The target is an HD superfamily hydrolase from Bacillota, or possibly one domain of it. The site is a mostly helical surface, with a short loop, where aromatic and aliphatic side chains lie among charged ones.

Target sequence: MKRVELLINDEFYTEYMRRNHEEELEPKFCQHDFQHHLNVARIAYILILEQNLLAYFVKESGLSGKLAGKEVIYAAGLLHDIGKWQEYRTGIDHASFGSRLAREILPRAHFNPLEIDLISRAVYEHRNIRQDMSFLGERLHRADNLSRVCRNCEYNEQCPKFKNKELTISNFEY

The starting design was a 76-residue minibinder: QSISPSERLKMMDIILEMVYEYRQQGKLKELTPEIVFKAVVERLGLSITDDDDVDDYKADIRDILEMALDSDDDDN

The binder met the target with its first and third helices. From helix 1, Pro5, Leu9, Met12 and Leu16 lay along a strip that included the target's Phe12, Tyr16, Trp85, Phe97 and Leu101, while Arg8 and Asp13 paired with the target's Glu104 and Arg19. From helix 3, Met67 rested on the target's Phe97 and Arg100. All structures and binding effects here were calculated, and only experiments could confirm them. Each mutant was compared with the template, meaning the best design up to that point.

The first mutant was A68Y+D70F+D73W, in helix 3. Ala68 had grazed the target's Ile92 and Phe97, Asp70 had grazed its Arg100, and Asp73 had no steady partner. Predicted binding was far weaker. No reliable pose emerged, so although the added aromatic bulk may have crowded the interface, no single substitution could be blamed.

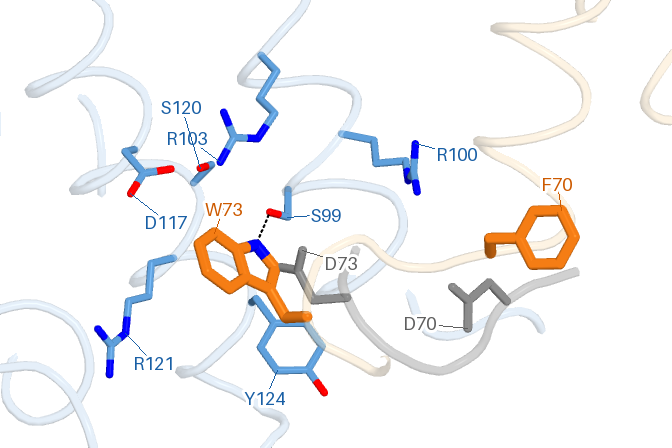
D73W and D70F near the target's Arg100, Arg103 and Tyr124, with old side chains gray, new ones orange and target residues blue. In every panel, a dashed line is a polar contact in that particular model; the description keeps to bonds found in a majority of the models.

S6N+M12Q+D13R changed helix 1, where Ser6 brushed the target's Phe12, Met12 packed on its Phe97 and Leu101, and Asp13 formed a salt bridge with its Arg19. This mutant ranked far worse and could not be placed with confidence. Plausibly it suffered both from a polar group in a hydrophobic patch and from an arginine facing another arginine.

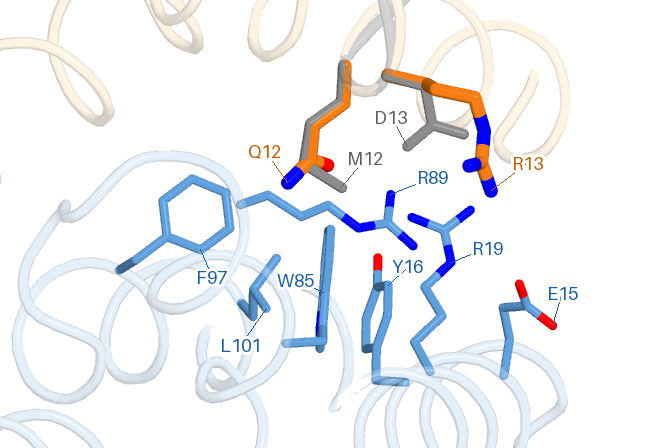
D13R and M12Q laid onto the earlier design's pose, near the target's Arg19, Arg89, Phe97 and Leu101.

E66W replaced a helix 3 glutamate that made only slight contact with the target's Arg100. The predicted effect was neutral. Tryptophan likewise just skimmed Arg100, and apparently found no surface to bury its ring against.

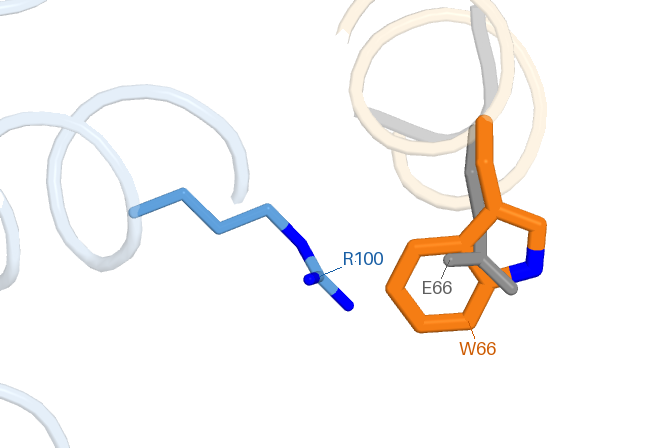
E66W beside the target's Arg100.

E66R reversed the charge of that same glutamate at the fringe of Arg100. Predicted affinity was essentially unchanged. The arginine made no lasting target contact, and the tolerance of such different side chains suggested that position 66 lay outside the working interface.

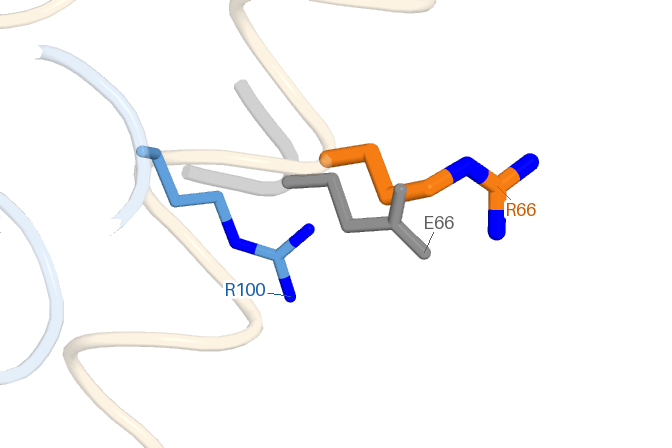
E66R with the target's Arg100.

M12Q was then tested alone, replacing the methionine that lay against the target's Phe97 and Leu101. It was predicted to diminish binding. Glutamine gave up that packing and hydrogen-bonded to the target's Tyr16. The two side chains are similar in length, so the likely problem was polarity: the new bond did not seem to repay the lost hydrophobic contact.

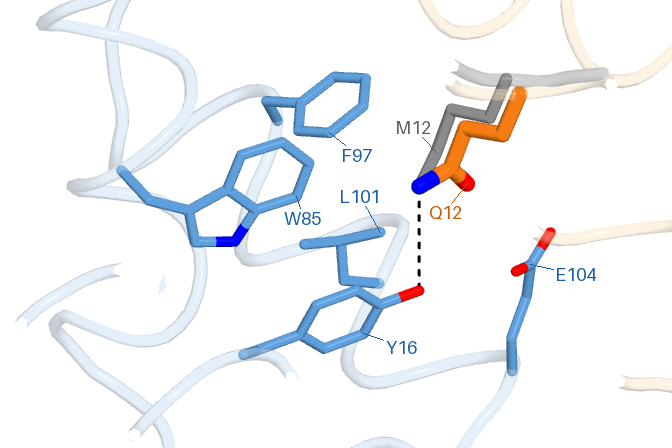
M12Q among the target's Tyr16, Trp85, Phe97 and Leu101.

In S6W+L9Y+M12I, the substitutions fell on Ser6, at the edge of the target's Phe12; Leu9, packed on its Phe12, Tyr16 and Arg19; and Met12, on its Phe97 and Leu101. The predicted effect was strongly negative, and the model settled on no clear binding mode. Hydrophobicity alone was evidently not enough. The larger rings or the branched isoleucine may have been the wrong shape, but they were not tested separately.

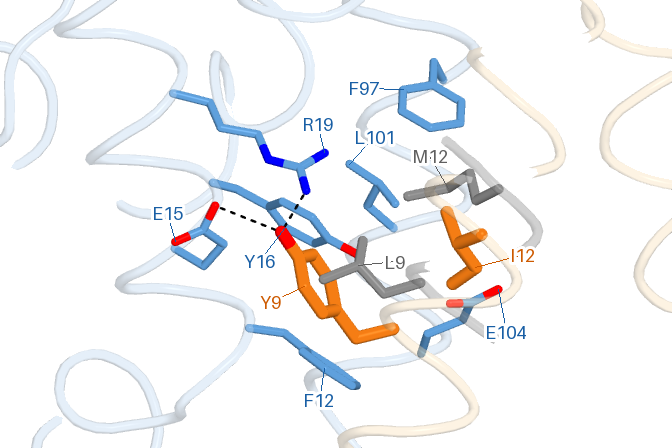
L9Y and M12I near the target's Phe12, Tyr16, Arg19, Phe97 and Leu101.

P5F altered the start of helix 1, where proline touched only the target's Phe12. Predicted affinity was higher, and this mutant became the template. Phenylalanine spread across the target's Glu11, Phe12 and Glu15, probably gaining by covering both the aromatic ring and the aliphatic stems of the glutamates. Along the same binder helix, Arg8 gained packing on the target's Phe12, Leu9 reached its Glu15, and Asp13 added a salt bridge to its Arg89.

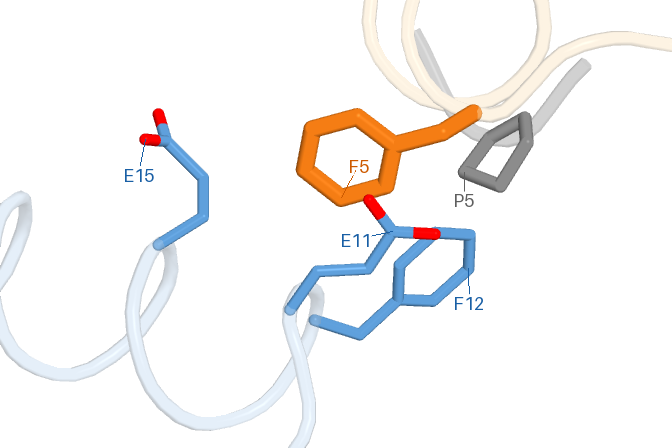
P5F against the target's Glu11, Phe12 and Glu15, with the old binder laid onto the new pose.

R8K+M67F+D74V involved both helices. In the new template, Arg8 lay on the target's Phe12 and paired with its Glu104, Met67 packed on its Phe97, Arg100, Leu101 and Glu104, and Asp74 leaned on its Tyr124. The mutant ranked much worse and gave no trustworthy complex. Each substitution disturbed an existing contact, so the cost could not be divided among them.

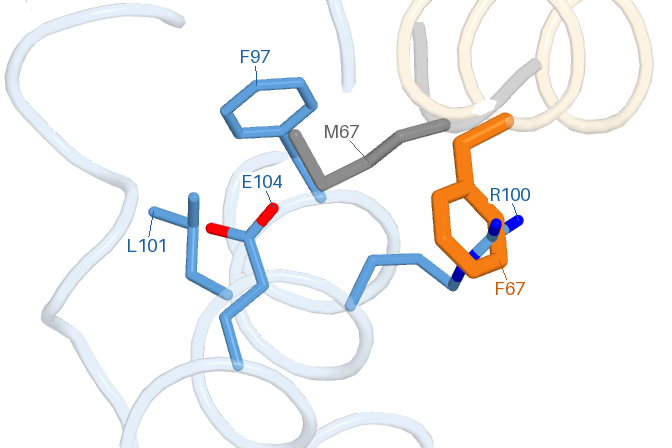
M67F laid onto the earlier design's pose, among the target's Phe97, Arg100, Leu101 and Glu104.

M67G removed the side chain that sat among the target's Phe97, Arg100, Leu101 and Glu104. Predicted binding fell sharply. Glycine scarcely reached Phe97 and Arg100. The binder's Asp63 picked up a salt bridge to Arg100 and its Ala68 settled on Phe97, but its Leu9 left the target's Tyr16 and its Asp72 left Ile92. The methionine had probably filled space that these neighbours could not, and glycine may also have loosened the helix.

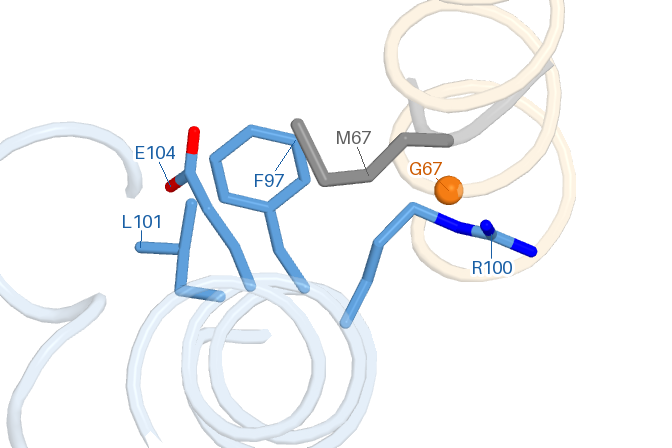
M67G facing the target's Phe97, Arg100, Leu101 and Glu104.

D63E+D70T+S71I changed the polar face of helix 3. Asp63 sat near the like charge of the target's Glu104, Asp70 now formed a salt bridge with its Arg100, and Ser71 nestled against its Ser96 and Phe97, hydrogen-bonding to their backbone. Predicted affinity was far lower, with the binder's position left uncertain. Isoleucine cannot make serine's side-chain hydrogen bonds and threonine cannot make a salt bridge, so either might have contributed, as might the longer acid at position 63.

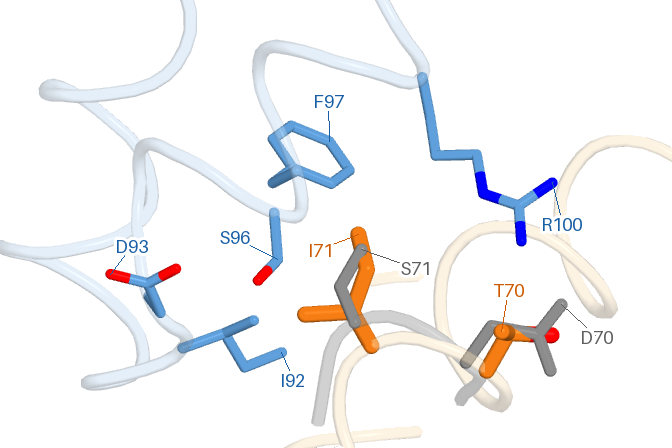
S71I and D70T near the target's Ser96, Phe97 and Arg100.

M67Y put an aromatic ring in place of the methionine packed on the target's Phe97, Arg100, Leu101 and Glu104. It ranked worse. Tyrosine lay on the target's Ser96 and Arg100 instead, and the binder's Met12 lost the packing it had in this template on the target's Tyr16, Trp85 and Leu101. The rigid ring seemed unable to fit where the flexible chain had, with consequences that reached helix 1.

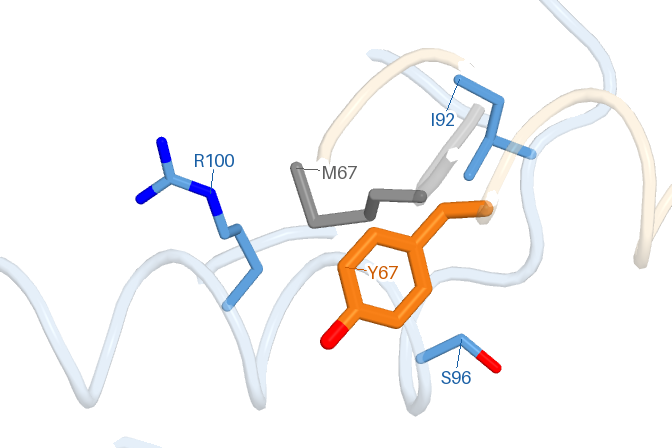
M67Y near the target's Ile92, Ser96 and Arg100, with the old binder laid onto the new pose.

D70Q exchanged the aspartate paired with the target's Arg100 for a neutral amide. The predicted effect was negative. Glutamine still hydrogen-bonded to Arg100, but this was presumably a poorer substitute for the charge pair.

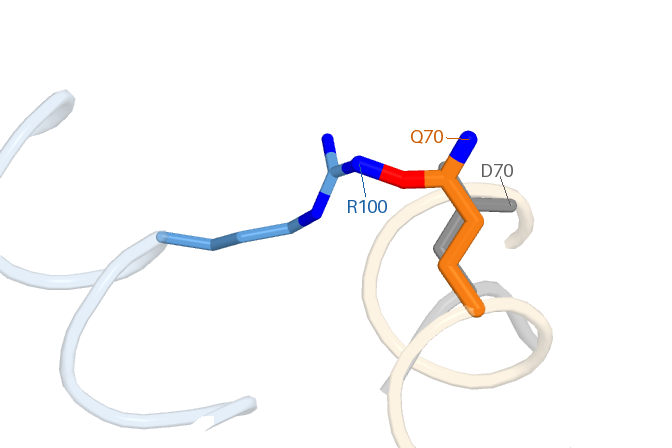
D70Q next to the target's Arg100.

M67K swapped the methionine between the target's Phe97, Arg100, Leu101 and Glu104 for another long, flexible side chain. Predicted binding was much weaker, and no dependable pose was found. Lysine would have brought a positive charge into a partly hydrophobic spot beside Arg100. Taken with glycine and tyrosine, this suggested that the position needed a side chain that was space-filling, pliable and nonpolar all at once.

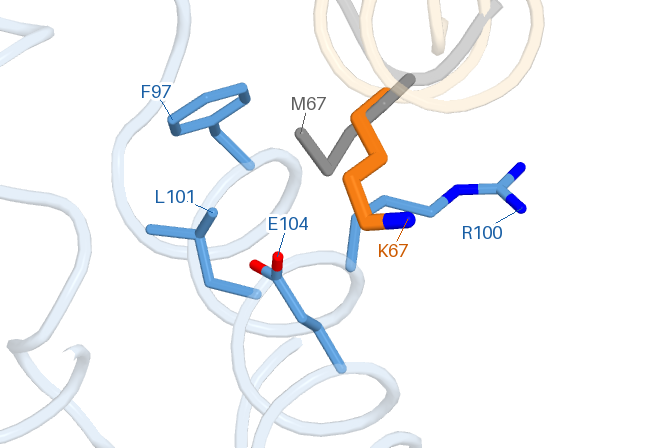
M67K with the target's Phe97, Arg100, Leu101 and Glu104.

D63N neutralised the aspartate lying close to the target's Glu104. This was predicted to boost binding, and it was carried forward alongside P5F. Asparagine made only glancing contact with Glu104, so the gain probably came from relieving repulsion while keeping nearly the same shape. An acid-to-amide change had thus gone opposite ways at positions 63 and 70, apparently according to the charge each one faced.

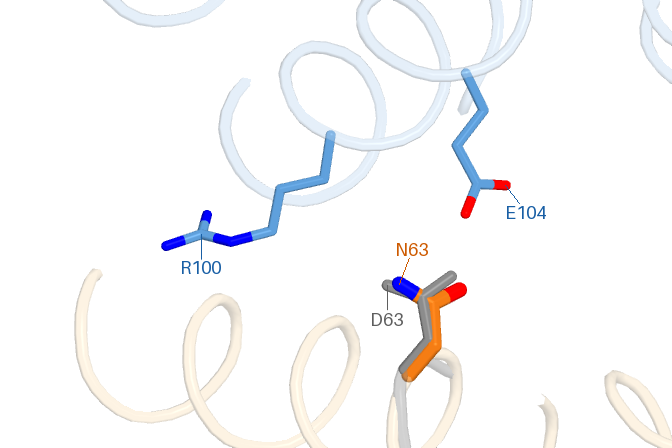
D63N near the target's Arg100 and Glu104.

R8N+L16Q+D70E came next. Arg8 still engaged the target's Phe12 and Glu104, Leu16 packed on its Trp85, Thr90 and Phe97, and Asp70 by now only brushed its Arg100. The predicted effect was heavily negative, and the complex could not be modelled with any certainty. A polar glutamine against the aromatic patch was a plausible cause, echoing M12Q, but the shortened side chain at position 8 or the lengthened one at 70 could also have mattered.

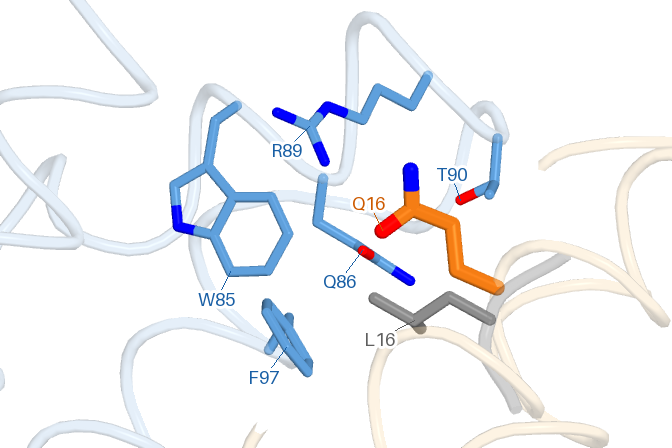
L16Q among the target's Trp85, Arg89, Thr90 and Phe97.

D51T fell in a binder loop, at an aspartate with no consistent target contact. It ranked about level with the template. Threonine found no partner either, as expected for a position away from the interface.

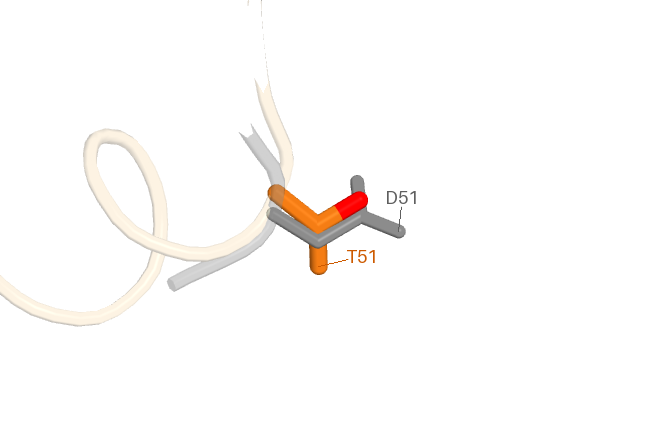
D51T, with no target residue close enough to be drawn.

R8Y+V54G+D75Q replaced Arg8, which lay on the target's Phe12 and paired with its Glu104; Val54, which had no steady target contact; and Asp75, which packed on the target's Asp93 and hydrogen-bonded to its backbone despite their like charges. Predicted binding was stronger, and all three substitutions were kept. Tyr8 stayed on Phe12 and hydrogen-bonded to Glu104, Gly54 remained out of contact, and Gln75 packed on Asp93 while hydrogen-bonding to the target's Ser96. Elsewhere, the binder's Arg23 gained packing on the target's Ile92 and its Asn63 bonded to Glu104, although its Met12 came away from Leu101. Removing a second acid–acid encounter may have helped, as may the new aromatic contact, but neither was isolated.

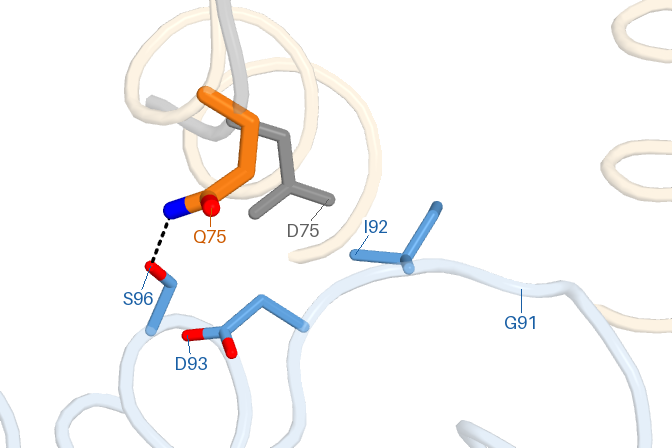
D75Q beside the target's Ile92, Asp93 and Ser96.

That mutant was the best design overall. Carrying P5F+R8Y+V54G+D63N+D75Q, it ranked far better than the starting design, and its interface was predicted with confidence.

Final sequence: QSISFSEYLKMMDIILEMVYEYRQQGKLKELTPEIVFKAVVERLGLSITDDDDGDDYKADIRNILEMALDSDDDQN

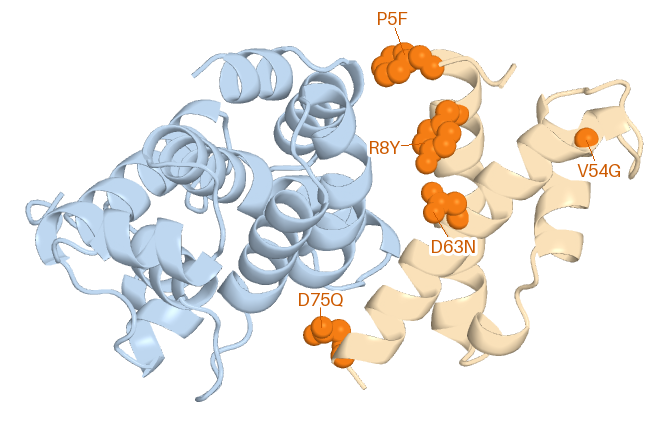
The whole final complex, with the target pale blue, the binder pale orange and the side chains that differ from the start as orange spheres.

For this target, the predictions favored a hydrophobic core edged with well-matched polar groups. On helix 1, that meant an aromatic ring at position 5 over the target's Glu11, Phe12 and Glu15, with Tyr8 and Leu9 sharing Phe12, and Leu16 on the target's Trp85, Thr90 and Phe97. Methionine was preferred to glutamine at position 12, although it was no longer among the main contacts in the final model. On helix 3, position 67 favored methionine over every replacement tried, packed finally against the target's Arg100, Leu101 and Glu104, and the small Ser71 lay close against its Ser96 and Phe97.

Around that core, the models placed acids opposite the target's arginines, with the binder's Asp13 at Arg19 and Arg89, and its Asp70 or Asp74 at Arg100. Opposite the target's Glu104 and Asp93 they favored neutral amides, shown directly at position 63 and only in combination at 75. The binder's Tyr20, Arg23 and Asp72 covered the target's Thr90 and Ile92, while substitutions at positions 51 and 66 made little difference. The predictions argued against putting polar or charged groups into the hydrophobic patch, emptying position 67 or forcing a ring into it, and leaving an acid facing another acid.